# Reworking a minibinder against a Clostridium Spo0A homolog

The surface this binder covered in the models included an exposed strand, the neighboring helix and the loops around them, with hydrophobic side chains lying among charged ones. It belongs to the Stage 0 sporulation protein A homolog from Clostridium, possibly just one domain of it.

Target sequence: MKKKILVVDDSSYMRMFLTKIIKKTDKYLVFDAPEKDYAIDVFNTVKPDIVTLDLDISENRWGGMEVLTEMIKINPETVVIIITASGDESIKEECMKLGAKNYIKKPVDTGVLLKTIEQYL

The starting binder was a helical protein of 71 residues: SEEKEEIVAELVAEGKKEGVSDSTIALRIYAVLIKMDPSSPQLKELEKAFENDPQAQKLKARLLETIKASQ

A model of the two together, with the target as the first chain:
Amino acid sequence: MKKKILVVDDSSYMRMFLTKIIKKTDKYLVFDAPEKDYAIDVFNTVKPDIVTLDLDISENRWGGMEVLTEMIKINPETVVIIITASGDESIKEECMKLGAKNYIKKPVDTGVLLKTIEQYL
Amino acid sequence: SEEKEEIVAELVAEGKKEGVSDSTIALRIYAVLIKMDPSSPQLKELEKAFENDPQAQKLKARLLETIKASQ
Repeated sequence: MKKKILVVDDSSYMRMFLTKIIKKTDKYLVFDAPEKDYAIDVFNTVKPDIVTLDLDISENRWGGMEVLTEMIKINPETVVIIITASGDESIKEECMKLGAKNYIKKPVDTGVLLKTIEQYL
Repeated sequence: SEEKEEIVAELVAEGKKEGVSDSTIALRIYAVLIKMDPSSPQLKELEKAFENDPQAQKLKARLLETIKASQ
């Protein structure tokens, strides 16, 4: 069965951009969500193998960390790749401590994204 | 096709092991199948299984929206 990837970002442009990059490989089924509640609903429904997660999916930067924490709690084996504009090393450290597998700073390089996804499959 | 049949069988088996409702299993199959084959007649039968679940309807609407946007 094709591996499933969930893209979580509140920017419709970013969701479309990431979805197009990933779908172009023809290797994956791609789902997206613009905010926490839908992201958790989709996660529980499709059980994605990889999640790309923006930290700022709500009016505060902790919304993305809540999503990360909850997804890891539901399934500790889930691969969560953080993709965000923040370069703050302390935020990166916190995400990795919470169970994120990787952290990519925006703007997203297509090759880096695809390599990172393949690394965990 | 064989790929679709394998996926359906796997999702049914997973759902039964997990103890979730038939409507939840149908929604899971729907979510995957619509990405693989949006013209499948099986989608209409799956919709009937969760038609009275407002949360499932909300997720269905979202799935359809993302499919239209990516075409």

Nothing here was measured: the structures came from models, and the effects on binding were predicted by evaluating those modelled interfaces.

At the start, binder helix 1 reached the target's M1 and K47. Helices 2 and 4 lay across the target strand carrying L29, F31 and D32 and the target helix carrying V42 and T45. All changes below are in the binder. Each design was built from the running best and compared with it.

## Design 1

With E10D, K58E and L63F, predicted affinity fell. The binder's L63 had rested against target F31, while its E10 and K58 only grazed target M1 and Y38. The variant had no reliable pose, so there was no telling how the shorter acid, reversed charge or larger ring was accommodated.

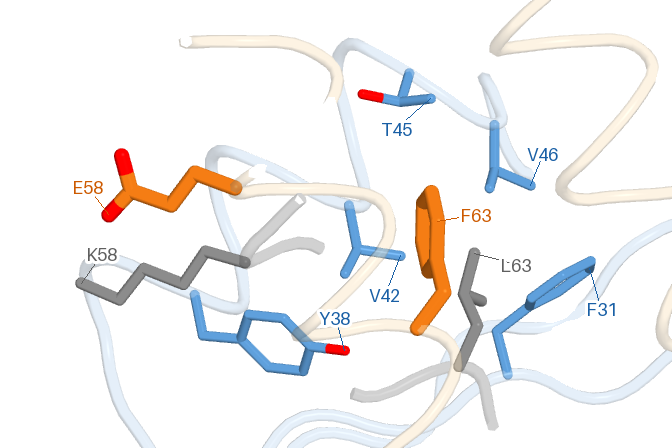
L63F and K58E near target F31, Y38 and V42, with old side chains gray, new ones orange and target residues blue. Only one of the repeated predictions is pictured each time, with dashes for its possible hydrogen bonds; the text follows the consensus of the predictions, so the two can differ.

## Design 2

R28S, L59I and R62Y were computed to be unfavorable. Binder R28 had leaned on target T45, L59 had covered target V42 and T45, and R62 had formed a salt bridge with target D32. Serine gives up reach and tyrosine gives up charge, either of which might have mattered, but the new placement was uncertain.

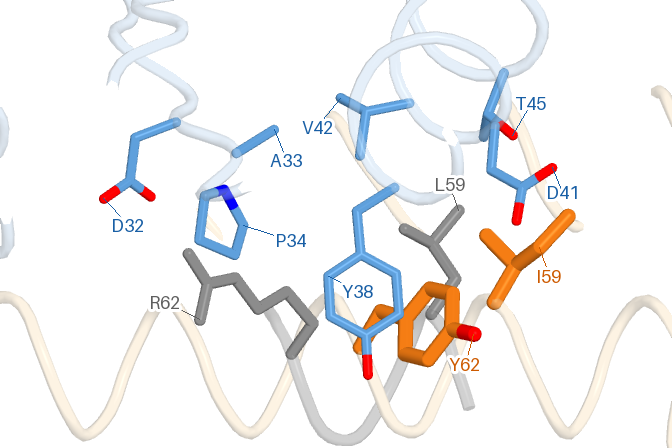
R62Y and L59I beside target D32, Y38, V42 and T45.

## Design 3

After L27Q, K35H and R62F, the modelled interface deteriorated. Binder L27 had touched target T45, and K35 had hydrogen-bonded to the backbone of target V30. No dependable pose emerged, though phenylalanine at 62 could not have kept the salt bridge to target D32.

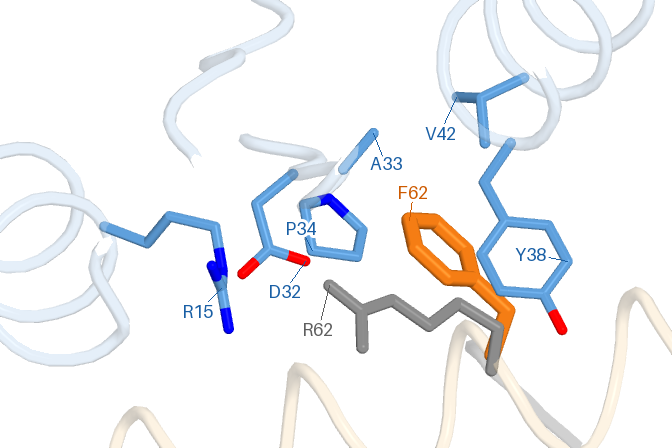
R62F laid onto the earlier pose, near target R15, D32 and P34.

## Design 4

Predicted affinity decreased with E18R and R62Y. Both removed a salt-bridge partner: binder E18 had paired with target K47, and binder R62 with target D32. An arginine facing a lysine would be expected to repel, although the model was too uncertain to show it.

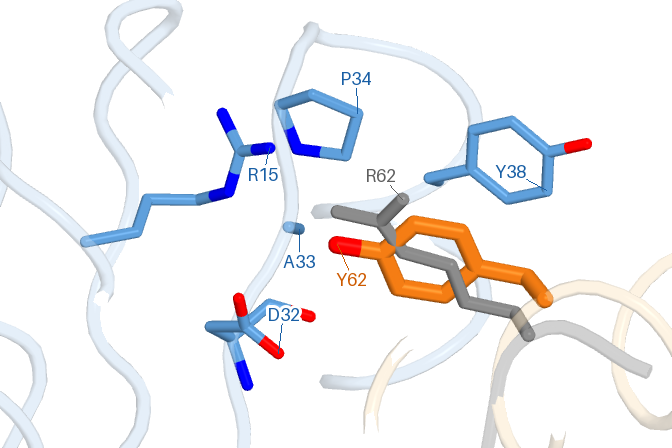
R62Y with target R15, D32 and P34.

## Design 5

The pair A31V and R62E was computed to be unfavorable, with no convincing pose. Binder A31 had sat just within reach of target F31, T45 and V46, where valine may have been crowded. Glutamate at 62 might have suited the target's nearby R15, but would also have faced its acidic D32.

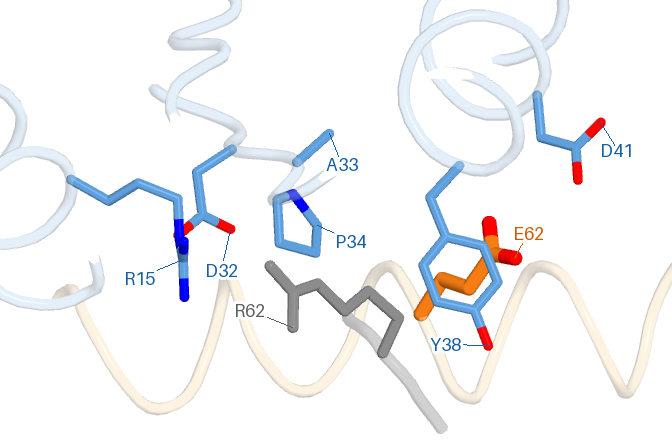
R62E superimposed on the earlier pose, between target R15 and D32.

## Design 6

R28F and T66R lowered predicted affinity. Binder R28 had lain against target T45, close to the like-charged K47, and binder T66 had brushed target D32. Removing a repulsion and offering an acid a positive partner both sound reasonable, yet the complex could not be placed reliably, leaving the loss unexplained.

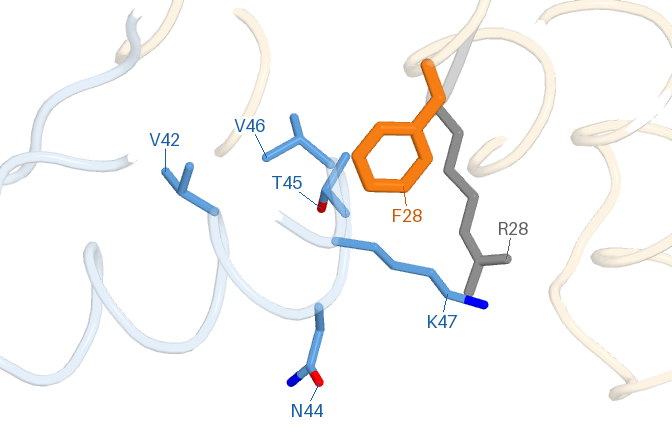
R28F placed on the earlier pose, by target T45, V46 and K47.

## Design 7

The modelled interface deteriorated with V32I, K58M and L63Y. Binder V32 had only skimmed target K4 and L29, and K58 had skimmed target Y38. Tyrosine brought bulk and a hydroxyl where leucine had met target F31, but without a trustworthy pose no cause could be identified.

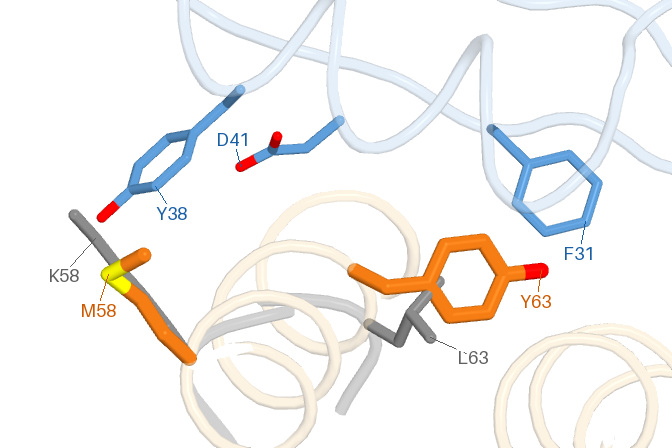
L63Y and K58M overlaid on the earlier pose, near target F31, Y38 and D41.

## Design 8

With K35Q, L59F and T66H, predicted affinity rose sharply. Binder F59 kept leucine's contacts with target V42 and T45 and extended to D41. Where threonine had hardly reached target D32, H66 hydrogen-bonded to both its side chain and backbone, and also lay against target P34 and Y38. Histidine offers polar nitrogens on a flat ring, which plausibly suited this mixed patch.

Binder Q35 stayed on target F31 but lost the bond to the V30 backbone. Elsewhere, binder E3 gained a salt bridge to target K2, E10 met target M1, and V32 met target F31 as L63 left it. Credit could not be divided among the changes, and all three were carried forward.

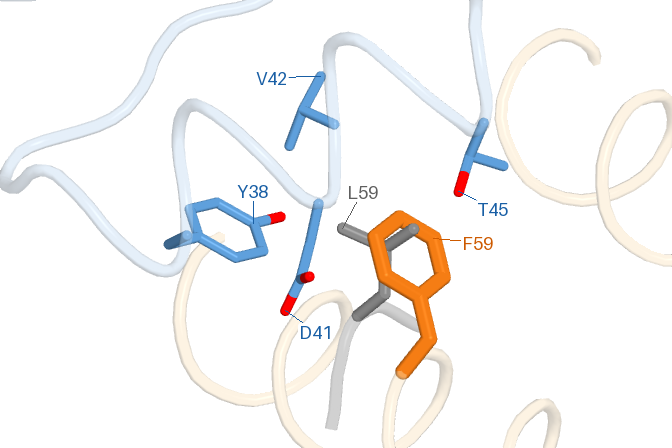
L59F against target Y38, D41, V42 and T45.

## Design 9

E3P, R28F and L63K were computed to be strongly unfavorable. Proline removed the acid that had paired with target K2 and may have disturbed binder helix 1. Binder R28 had touched target T45 and K47, while L63 only grazed target Y38. The new contacts could not be resolved.

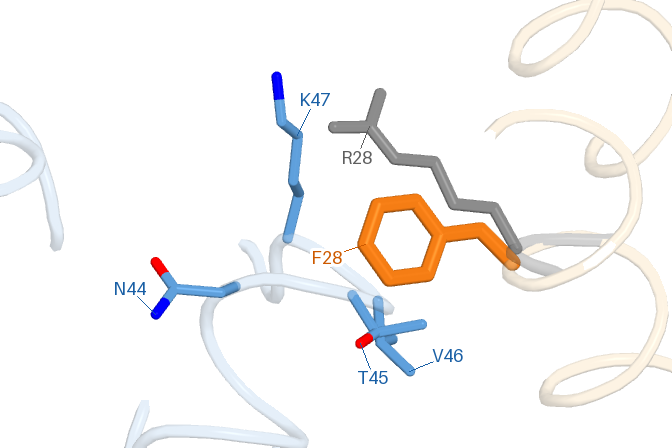
R28F set onto the earlier pose, beside target T45 and K47.

## Design 10

Predicted affinity fell steeply after E10N, F59K and R62L, and the pose became unreliable. Binder E10 had touched target M1. In the running best, R62 bridged to target E35 and D41, which leucine cannot do. Lysine at 59 probably also made a poorer cover for target V42 and T45 than the ring had.

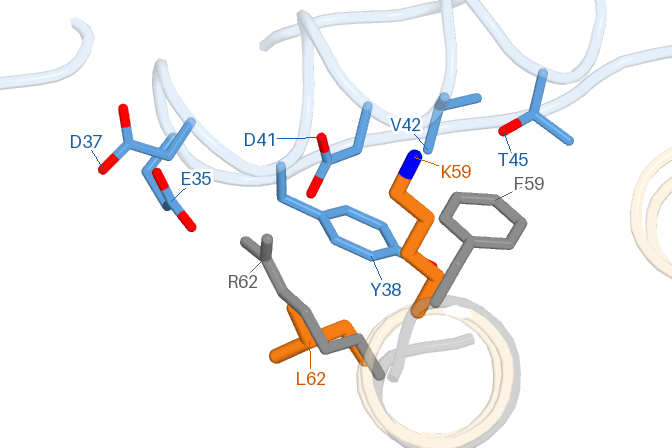
R62L and F59K near target E35, Y38, D41 and V42.

## Design 11

A31G and Q35M made the modelled interface deteriorate badly. Both binder positions had faced target F31, alanine loosely and glutamine more closely. Glycine tends to destabilize helices and may have loosened helix 2, but no credible pose was available to check that.

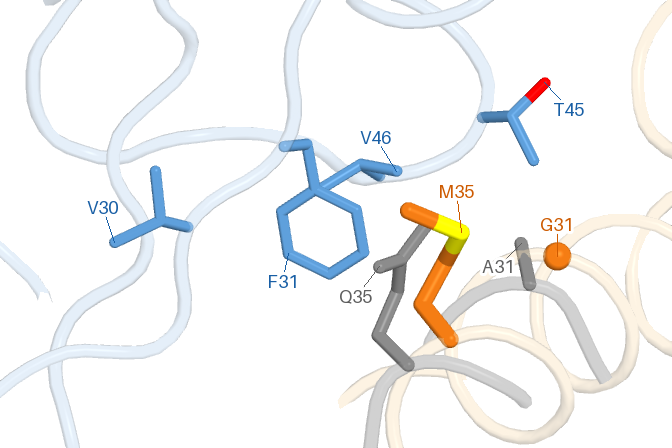
Q35M and A31G beside target V30, F31 and T45.

## Design 12

The combination E3Q, R28I and Q35L brought a large decrease in predicted affinity. It neutralized the partner of target K2, shortened the side chain lying on target T45 and K47, and put leucine where glutamine had met target F31. The placement was uncertain, and the added hydrophobicity evidently did not compensate.

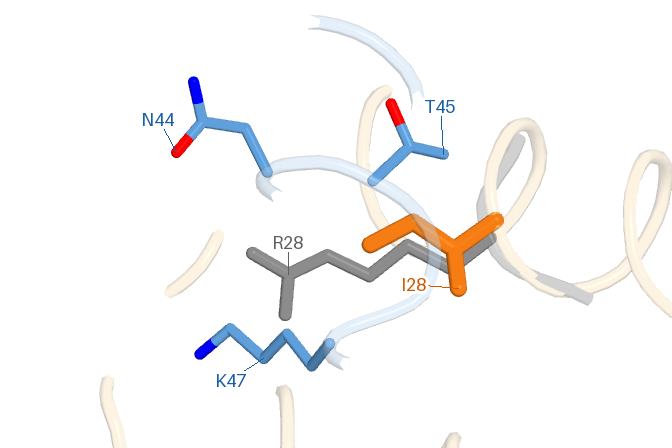
R28I mapped onto the earlier pose, near target N44, T45 and K47.

## Design 13

With I7T, V8A and L63F, the modelled interface improved. Binder I7 had been only marginally near target L29, whereas T7 settled against target M1, and binder E10 gained a hydrogen bond to that residue's backbone. Smaller side chains may have let helix 1 sit better, though position 8 had no steady target contact either way.

Binder F63 reached target F31, while binder V32 lost it. L63F had also been part of a loss in design 1, so its own contribution remained unclear. This design became the running best.

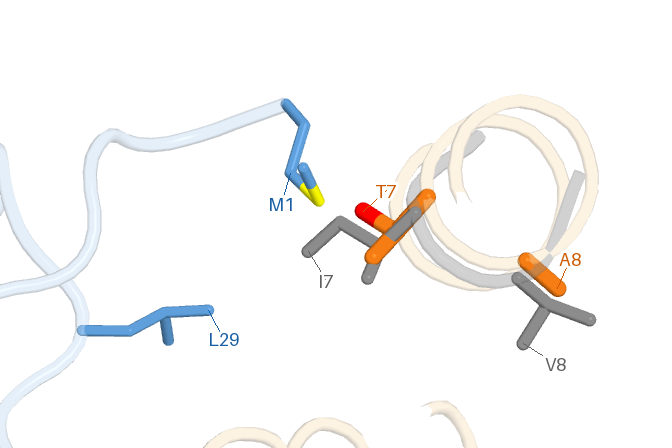
I7T and V8A with target M1 and L29.

## Design 14

T7W and E18Q were computed to be unfavorable. Tryptophan still touched target M1, but binder E10 lost its backbone bond there and binder L11 lost contact, suggesting that the large ring displaced its neighbors. Neutral Q18 gave up the salt bridge to target K47. New contacts from binder E14 to target K47 and from binder Q35 to the target V30 backbone did not make up for the losses.

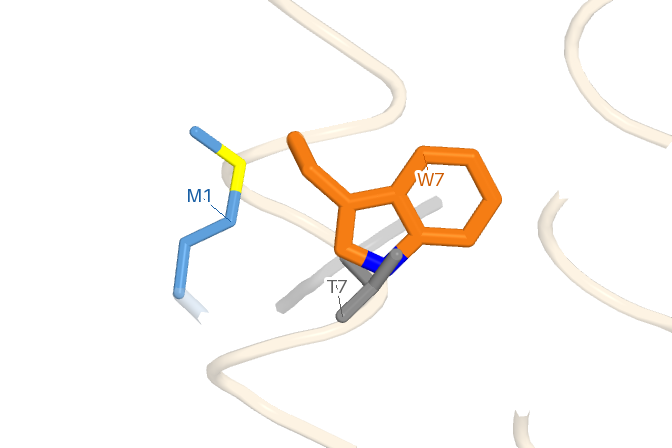
T7W next to target M1.

## Design 15

Predicted affinity dropped heavily with E3Q, R28Q and R62I. Binder E3 had been only loosely near target K2, but R28 had hydrogen-bonded to the backbone of target T45, and R62 had paired with target E35 while resting on Y38. Losing the arginines seems the likelier cause, though the pose was too doubtful to confirm it.

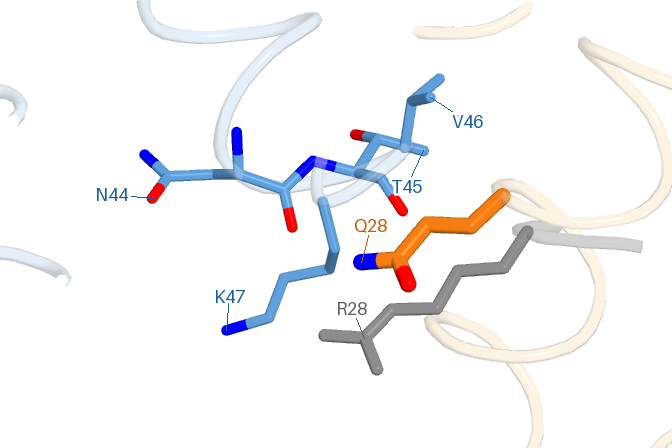
R28Q laid over the earlier pose, by target T45, V46 and K47.

## Design 16

F63Q and S70N increased predicted affinity substantially. Binder N70 hydrogen-bonded to target D32, which the shorter serine had scarcely reached, so the amide joined H66 around that acid. Binder Q63 left target F31 and only brushed Y38, while binder V32 regained F31. An aromatic ring at 63 was apparently dispensable.

The gain came despite binder R28 losing its bond to the target T45 backbone and its packing against K47. Neither change was tested alone, and both were kept.

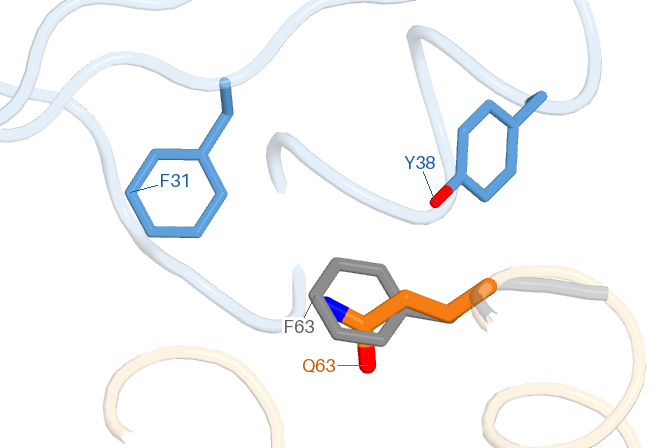
F63Q near target F31 and Y38.

## Design 17

The modelled interface deteriorated after E3Q, T7P and M36L. Binder Q3 lost the salt bridge to target K2 and made no steady contact. P7 still touched target M1, but binder E10's backbone bond there disappeared, perhaps because proline distorted helix 1. Binder L36 kept methionine's contact with target L29, although binder V32 slipped off target F31.

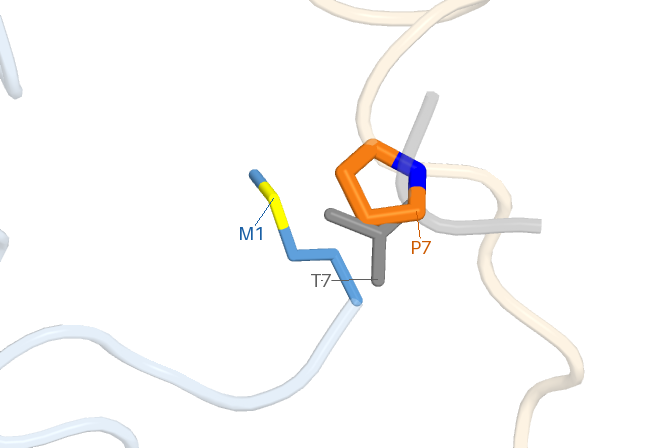
T7P beside target M1.

## Design 18

E18Q, F59L and R62W were computed to be highly unfavorable, and no firm pose remained. They removed the charges that had paired with target K47 and E35 and shrank the side chain covering target D41, V42 and T45. Tryptophan might have packed on target Y38, but could not have replaced arginine's charge.

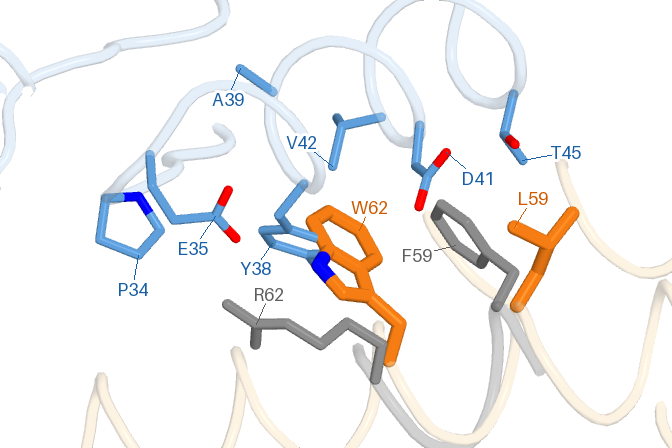
R62W and F59L transferred onto the earlier pose, near target E35, Y38, V42 and T45.

## Design 19

With Q35M, M36I and H66W, predicted affinity fell a long way. Binder M35 and I36 still met target F31 and L29, respectively. W66 kept histidine's bonds to target D32 and its packing, and even reached target R15. Farther away, the binder E3 salt bridge to target K2 and the binder V32 contact with target F31 vanished. Extra bulk may have shifted the binder, but the contacts did not fully explain so large a loss.

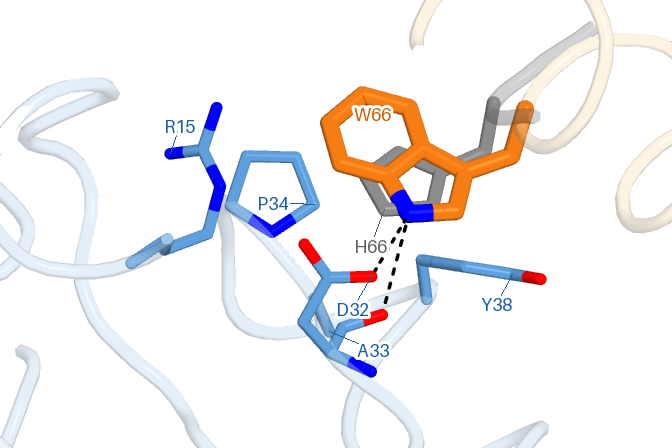
H66W among target R15, D32, P34 and Y38.

## What the predictions favor

The best design overall was design 16, which carried I7T, V8A, K35Q, L59F, L63Q, T66H and S70N relative to the start. Its predicted affinity was far higher, and its interface was modelled with confidence.

Final sequence: SEEKEETAAELVAEGKKEGVSDSTIALRIYAVLIQMDPSSPQLKELEKAFENDPQAQKFKARQLEHIKANQ

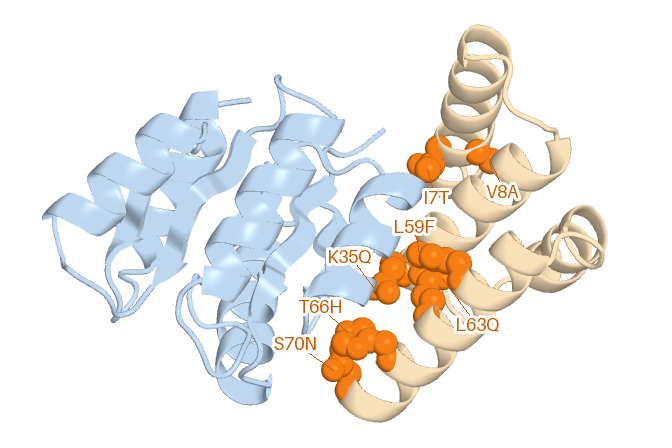
The whole final complex, with the target pale blue, the binder pale orange and side chains that differ from the start as orange spheres.

Because changes always came in groups, these preferences are inferences. The predictions favor hydrogen-bonding side chains around target D32, as with binder H66 and N70, and an aromatic ring at binder 59 over target D41, V42 and T45. On the target strand, binder V32 and Q35 covered F31 and M36 covered L29, while position 63 could be polar.

They also favor matched charges: binder E3 and E18 opposite target K2 and K47, and binder R62 reaching target E35 across Y38. Binder R28 is worth keeping beside L27 on target T45, despite the nearby positive charge. Every design that replaced either arginine was computed to be unfavorable.

Near target M1, the models favor a modest side chain such as threonine at binder 7, with E10 bonded to the target backbone. They argue against proline or glycine in the contacting helices, tryptophan at 7 or 66, and trading salt bridges for hydrophobic bulk.